Side chains at the interface of a minibinder and prefoldin subunit 1

The target is prefoldin subunit 1 from land plants (Embryophyta). The site is largely helical, with hydrophobic side chains bordered by charged and polar ones, and it draws on both ends of the chain shown.

Target sequence: MSRIPSFNSKLSGVILSFAFSFVMAAEINKEAFVELQGRLVETTSKLKHVQAQIRSKEAEKKRAFLTLEELGSLPEGTNTYRTLGKAFVLEPKDELIKEQQTKAEESDSAIATLVGSKEYLERQMKEVESNFRELLQNSPELARQVMAMSVS

The binder has 63 residues and meets the target with two helices.

Starting sequence: SNDDDALDKRIKRLLIVFLSVQIMLGEQRYNELVAAGDDAEAEKVLKAAMADDKEIQKLLREL

Predicted structure:
């Protein structure tokens, strides 16, 4: 007795639209698919991480610029402080300005490195996509659905 | 950025197709395991497919 109805009954309606494609899926090179799946998961995870790091460094740079604007608006001789834990330590305005300029420069350098890594990972992702499309060329219904989904 | 948004959507569409193919292969594997009398492994395959299905639904909501 087939248990196909029980398997499908546990899934949402989206997967049921692929149900008649089972024969086509059986003709896919499973070893190549497993390899591409691993590459997709790894590359996607790394790309998400790099994107988050870029956004974090961009936020650090923006905070440094906003702090520089606030420091630049202060009258000369204004006492300024650095927070150290729960304490305040007197810090000359010129030292705070220099510190924020350094933070902005370091953030820019980090962003440039991260953008290079992002571009590499984007190329790896495109390679995975290309290899996957080759894998599916014997499954035209799946290839057609990929095309329909990727149209904006 | 607009470039990041377009790339993110392209990745999500690719993930949906990958997960869909994985579910189809999982049904094939499930049927094989049931036929071999290995109900415990068949149940693991079904649970993995159900998790993939939930991930597809999540990805579709994010597009």
């Amino acid at each position: 007795m087939s248990r196909i109805p029980s398997f499908n009954s546990k899934l949402s309606g989206v997967i049921l639209s692929f149900a008649f494609s089972f024969v086509m899926a059986a003709e896919i090179n499973k070893e190549a698919f497993v390899e591409l799946q691993g590459r997709l998961v790894e590359t996607t995870s790394k790309l998400k991480h790099v994107q988050a790091q870029i956004r974090s460094k961009e936020a650090e740079k923006k905070r440094a610029f906003l702090t520089l604007e606030e420091l630049g608006s202060l009258p000369e001789g204004t006492n300024t402080y650095r927070t150290l834990g729960k304490a305040f330590v007197l810090e000359p305005k010129d030292e705070l300005i220099k510190e924020q300029q350094t933070k902005a420069e370091e953030s820019d350098s980090a962003i440039a490195t991260l953008v290079g890594s992002k571009e590499y990972l984007e190329r790896q992702m495109k390679e995975v996509e290309s290899n996957f499309r080759e894998l599916l060329q014997n499954s035209p219904e799946l290839a057609r659905q990929v095309m329909a989904m990727s149209v904006s | 950025s607009n470039d990041d948004d377009a790339l993110d959507k392209r990745i999500k569409r690719l993930l949906i197709v990958f997960l869909s193919v994985q579910i189809m292969l999982g049904e094939q594997r499930y049927n094989e395991l049931v036929a071999a009398g290995d109900d415990a492994e068949a149940e693991k395959v079904l649970k993995a497919a159900m998790a993939d299905d939930k991930e597809i639904q999540k990805l579709l909501r994010e597009l």

All structures and binding effects described here are computed, not measured. Each trial is compared with the parent sequence, meaning the best design up to that point.

Trial 1. Does L60K make this design a weaker binder of the target?

Result: No, a stronger one is predicted, and L60K is carried forward. In helix 2, L60 rests against target V14, whereas lysine finds no lasting partner. Binder R10 and M24 pick up target M125 and M149, respectively, so the benefit may be indirect.

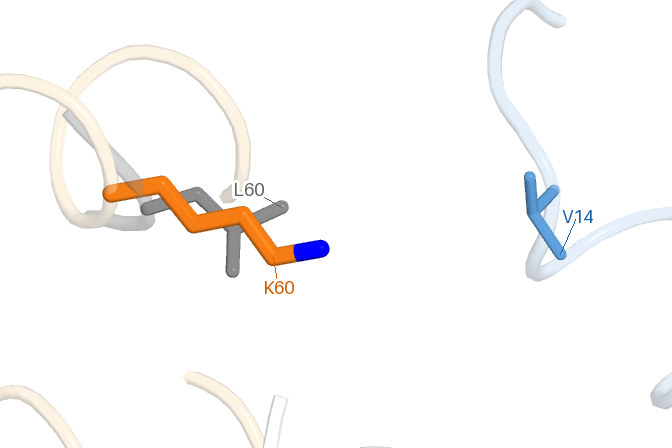
L60K beside target V14, with the old side chain in gray, the new one in orange and the target in blue. Only one of the repeated predictions is pictured each time, with dashes for its possible hydrogen bonds; the text follows the consensus of the predictions, so the two can differ.

Trial 2. Can the L25P variant out-bind the parent sequence?

Result: No, it is predicted to fall far short. L25 in helix 1 lies against target I28, K30 and F33, and with proline the binder cannot be placed reliably. Proline lacks a backbone amide hydrogen, so it probably disrupts the helix as well as the packing. L25 stays.

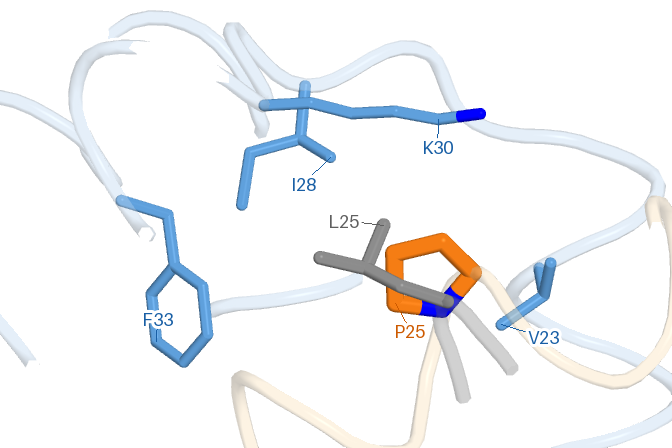
L25P laid onto the parent pose, near target I28, K30 and F33.

Trial 3. Does the variant with S20W, M24L and Q28Y outperform the parent sequence at binding?

Result: No, it underperforms in the prediction and is set aside. Along helix 1, W20 keeps target M149 and adds L16, L142 and Q145, while Y28 reaches target F22 and A25. L24 trades target L142 and M149 for target L16 and M24. The tryptophan may crowd its neighbor out, but no substitution can be blamed alone.

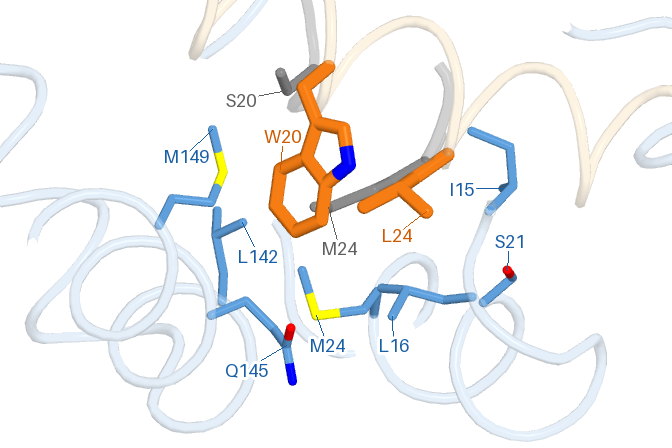
M24L and S20W among target L16, M24, L142, Q145 and M149.

Trial 4. Is it true that E32A would leave binding unaffected?

Result: No, predicted binding drops, so E32 stays. Neither side chain at this helix 1 position holds a target contact. Elsewhere, binder R10 and I11 lose target M125, and binder M24 loses target M149, though the contacts do not explain why.

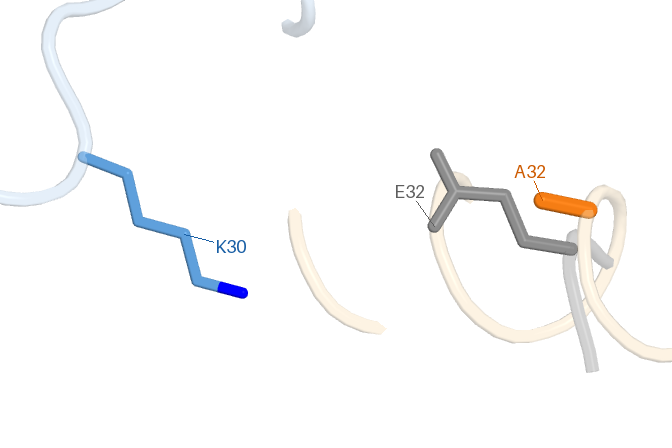
E32A shown with target K30.

Trial 5. Should I prioritize V17K when choosing which binders to make?

Result: Yes, predicted binding rises, and V17K joins the parent sequence. This helix 1 position keeps target F132 and V146 and exchanges S150 for M147, while binder L7 gains target L47. Lysine's long hydrocarbon stem can probably do valine's packing while reaching farther.

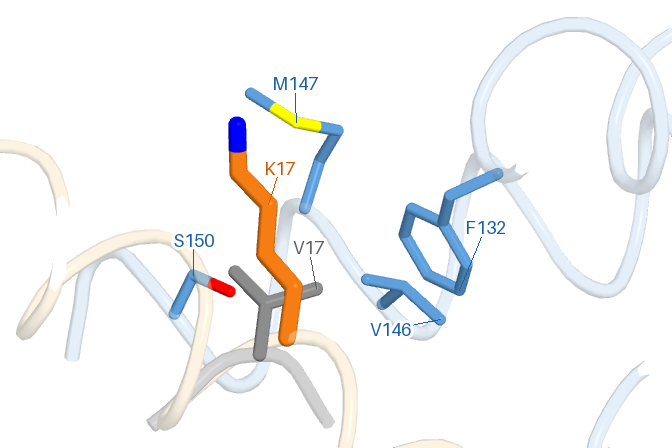
V17K with target F132, V146, M147 and S150.

Trial 6. Would D8N hurt the binder's grip on the target?

Result: No, binding is expected to hold steady, and D8 remains. Both side chains hydrogen-bond from helix 1 to target Q51, which suggests that the negative charge is unnecessary.

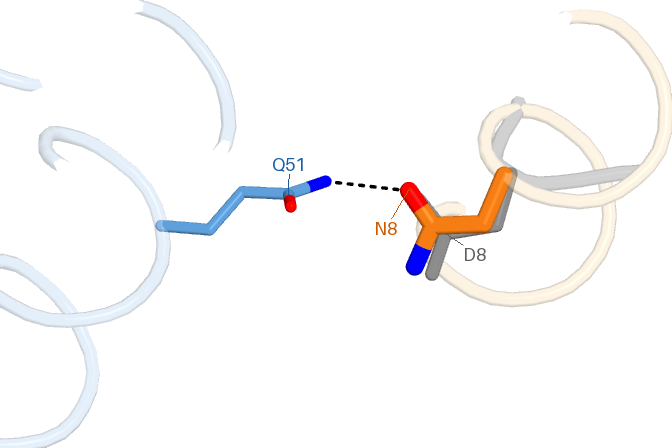
D8N beside target Q51.

Trial 7. Does N31W make this design a weaker binder?

Result: No, predicted binding is about the same, so N31 stays. The asparagine, in helix 1, has no regular partner, whereas tryptophan leans on target F18 and hydrogen-bonds to its backbone. Binder L46 meanwhile loses target K10. New contacts do not guarantee a net gain.

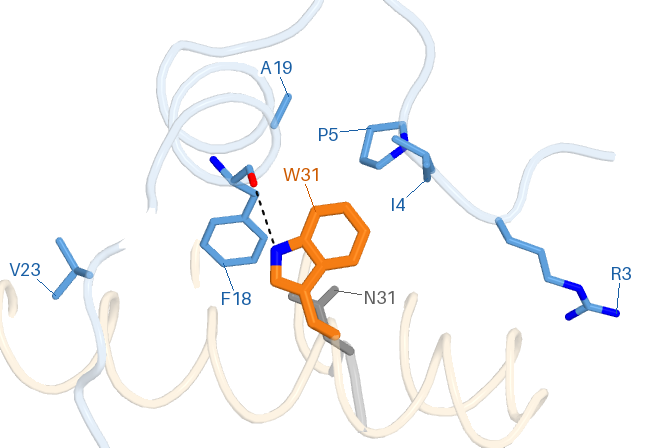
N31W near target F18, A19 and V23.

Trial 8. Can the Q22I variant out-bind the parent sequence?

Result: No, its predicted binding is far poorer, and Q22 is retained. From helix 1, glutamine lies against target F33 and hydrogen-bonds to Q37, while the isoleucine variant yields no trustworthy arrangement. A branched, nonpolar side chain may fit badly where a slender amide sits.

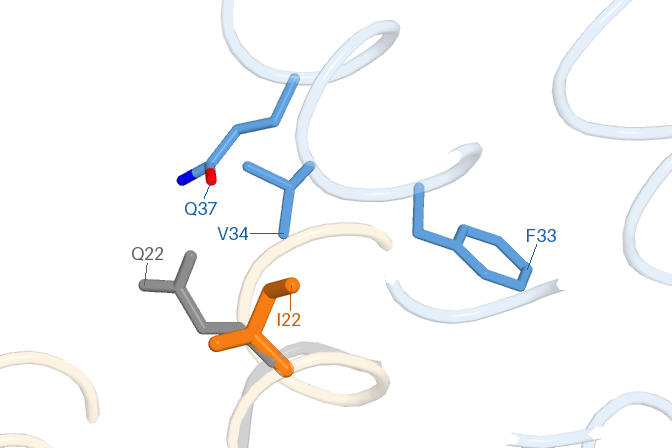
Q22I with target F33, V34 and Q37.

Trial 9. Does the variant with D8L, K17Q and M24T outperform the parent sequence?

Result: No, it is predicted to underperform badly and is dropped. In helix 1, L8 cannot hydrogen-bond to target Q51, Q17 loses target M147, and T24 keeps target L142 but gives up Q145, V146 and M149. The binder shifts, and its L25 leaves target F33. Threonine's short reach is a plausible cause, though it is not tested alone.

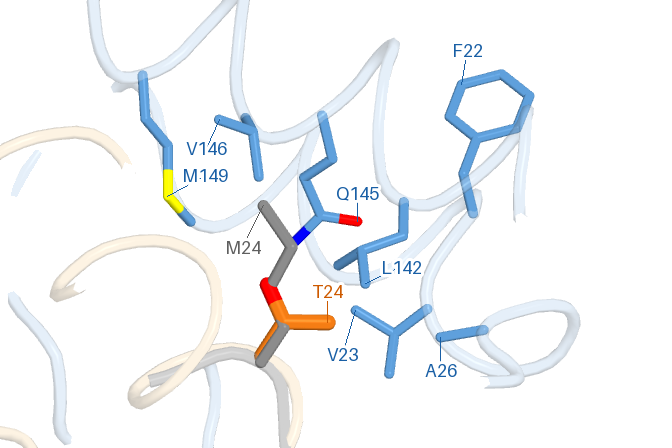
M24T with target L142, Q145, V146 and M149.

Trial 10. Is it true that L46H would leave binding unaffected?

Result: Yes, computed binding is essentially unaffected, and L46 stays. Histidine gives up leucine's packing from helix 2 against target F7 and K10, and binder D8 loses its bond to target Q51. These contacts appear dispensable.

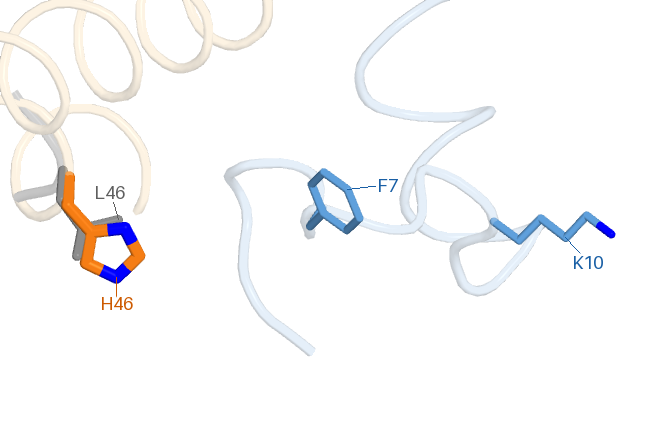
L46H near target F7 and K10.

Trial 11. Should I prioritize L7H when choosing which binders to make?

Result: No, deprioritize it, as predicted binding falls. L7, early in helix 1, sits against target L47 and E122, but histidine only grazes E122. Binder D4 also ends up near the like-charged target E122. Lost hydrophobic packing and repulsion may both contribute, and L7 is kept.

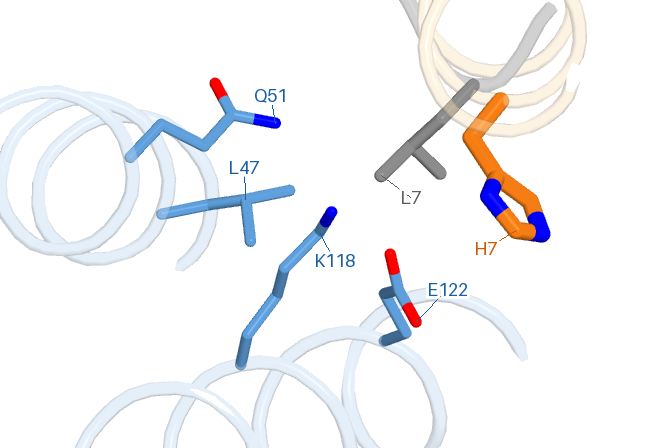
L7H among target L47, Q51, K118 and E122.

Trial 12. Would combining R10H, L46V and D53W hurt the binder's grip?

Result: No, modelled binding holds steady, and the parent sequence stands. H10 replaces a salt bridge to target E129 with a hydrogen bond, but avoids arginine's closeness to the positive target K126. In helix 2, V46 keeps target F7 and K10, while W53 swaps a bond to the target S12 backbone for packing against I15 and M149. Gains and losses may cancel.

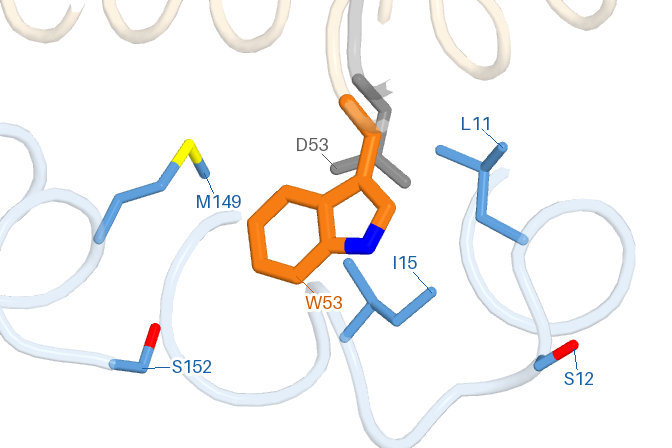
D53W with target S12, I15 and M149.

Trial 13. Does G26S make this design a weaker binder?

Result: No, predicted binding is practically unchanged, and G26 stays. Either residue in helix 1 merely brushes target F7. Binder Q22 loses its hydrogen bond to target Q37 without evident cost, so that bond alone is unlikely to explain the Q22I result.

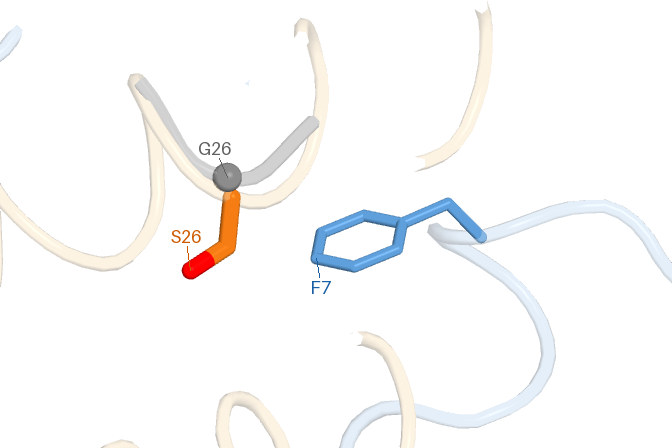
G26S beside target F7.

Trial 14. Can the E27V variant out-bind the parent sequence?

Result: No, the prediction is a tie, and valine is not adopted. E27 in helix 1 rests on target F7, whereas valine only skims target I15 and A19. Helix 2 also sheds contacts with target F7, K10 and S12, which suggests that this region is forgiving.

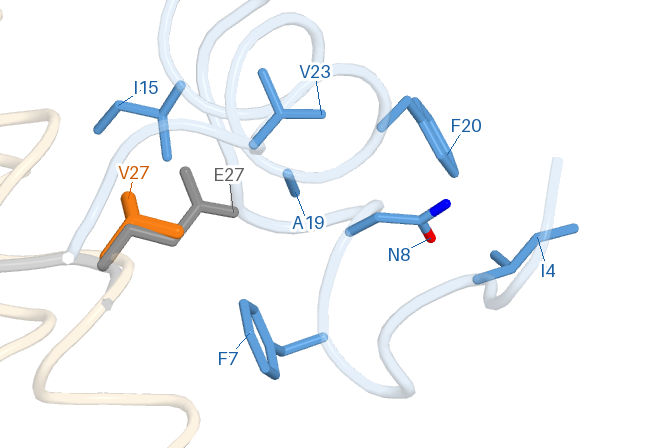
E27V near target F7, I15 and A19.

Trial 15. Does the variant with D8N, I11T and E43K outperform the parent sequence?

Result: No, they are predicted to perform alike, so nothing changes. N8 preserves the bond to target Q51, and T11, branched like isoleucine, still meets target T44 and M125. In helix 2, K43 makes only glancing contact with target I4, where glutamate has no steady partner.

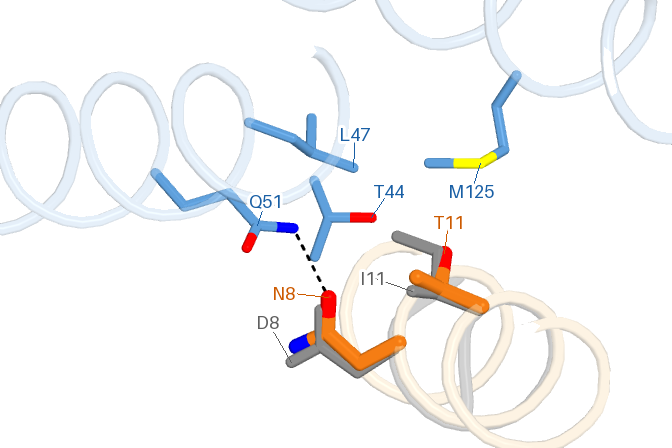
I11T and D8N with target T44, L47, Q51 and M125.

Trial 16. Is it true that L15Q, S20I and E27D together would leave binding unaffected?

Result: No, predicted binding rises, and all three helix 1 substitutions are carried forward. S20 meets only target M149, while I20 covers V146, M149 and S150. Q15 largely withdraws from target L40, and D27 stays on target F7. Added hydrophobic packing by I20 is a reasonable explanation, but the credit belongs to the set.

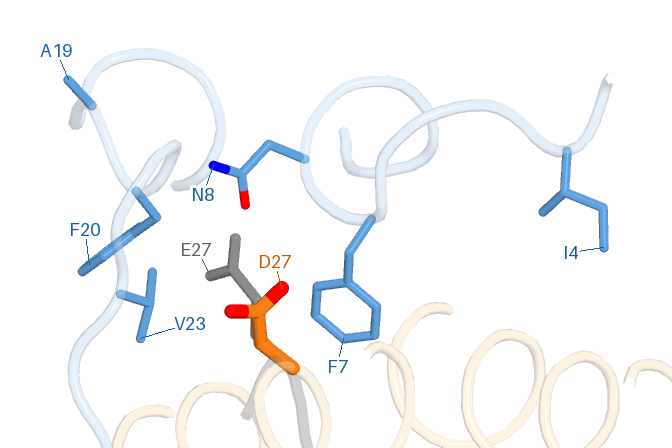
E27D near target I4, F7, N8 and A19.

Trial 17. Should I prioritize M50Y when choosing which binders to make?

Result: There is no particular reason to, since predicted binding is similar, and M50 stays. Methionine in helix 2 lightly touches target K10 and L11. Tyrosine settles onto L11, and binder D27 gains target F18, apparently to little effect.

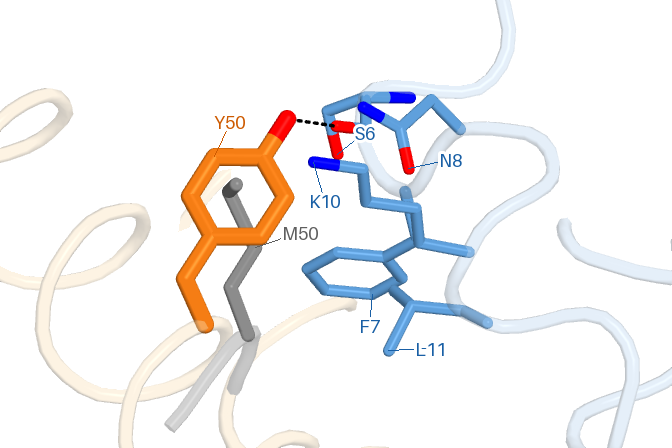
M50Y with target F7, K10 and L11.

Trial 18. Would combining D8H, I23M and L46W hurt the binder's grip?

Result: No, binding is expected to hold, and the parent sequence is retained. H8 still bonds to target Q51, position 23 moves its faint contact from target F7 and L11 to M149, and W46 keeps target K10 but loses F7. This fits the tolerance already seen with D8N and L46H.

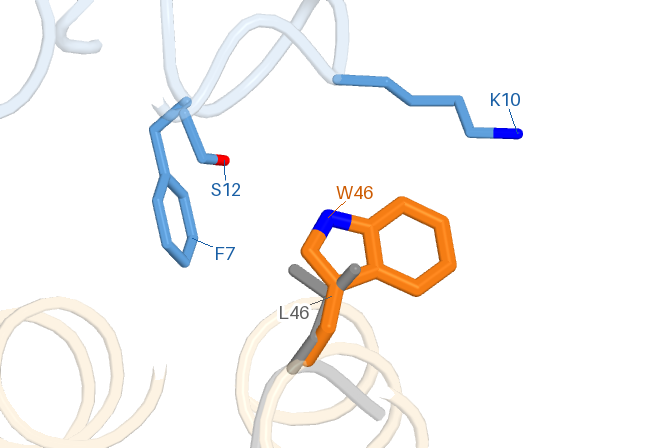
L46W near target F7, K10 and S12.

Trial 19. Does L14F make this design a weaker binder?

Result: No, computed binding is about equal, and L14 stays. Leucine in helix 1 contacts target L40 and E129, and phenylalanine adds M125, V128 and F132. The contacts do not explain why this broader packing brings no benefit.

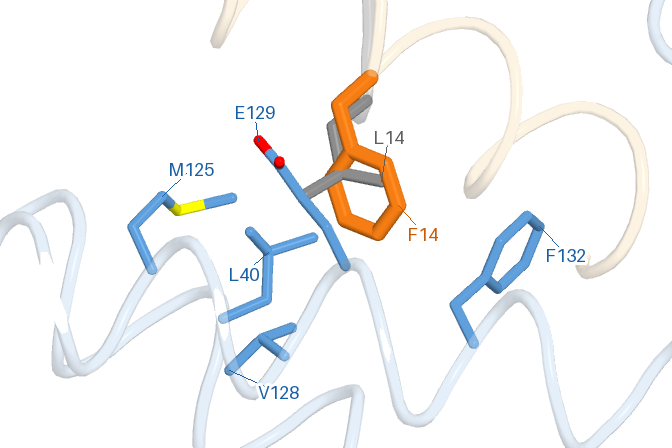
L14F among target L40, M125, V128, E129 and F132.

The best design overall carries L15Q, V17K, S20I, E27D and L60K. It is predicted to bind far better than the starting sequence, and its interface is modelled with confidence.

Final sequence: SNDDDALDKRIKRLQIKFLIVQIMLGDQRYNELVAAGDDAEAEKVLKAAMADDKEIQKLKREL

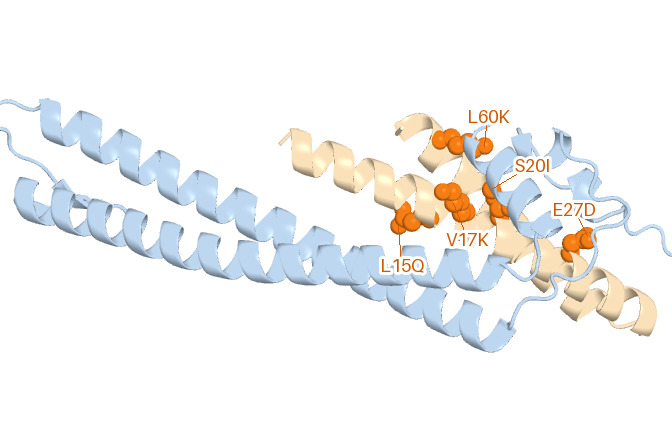
The final complex, with the target in pale blue, the binder in pale orange and side chains that differ from the start as orange spheres.

The predictions favor a binder whose intact first helix carries a mostly hydrophobic interface. Binder F18, V21 and L25 gather around target F33, binder L14 meets target L40, and binder L7 meets target L47. Facing the target stretch from L142 to S150, the favored side chains offer ample nonpolar surface: lysine at 17, isoleucine at 20 and methionine at 24, although the last two positions vary only in combinations. Binder D4 and R10 add salt bridges to target K118 and E129. At binder position 60, lysine is preferred to leucine, and in the final model it bonds to the backbone of target M149.

Binder positions 26, 27, 31, 46 and 50, near the target's N-terminal segment, tolerate the single substitutions tried but gain nothing from them. The predictions argue against proline at 25, isoleucine at 22, histidine at 7 and alanine at 32, and against the two combinations that replace binder M24 and reduce its packing on the target's C-terminal stretch.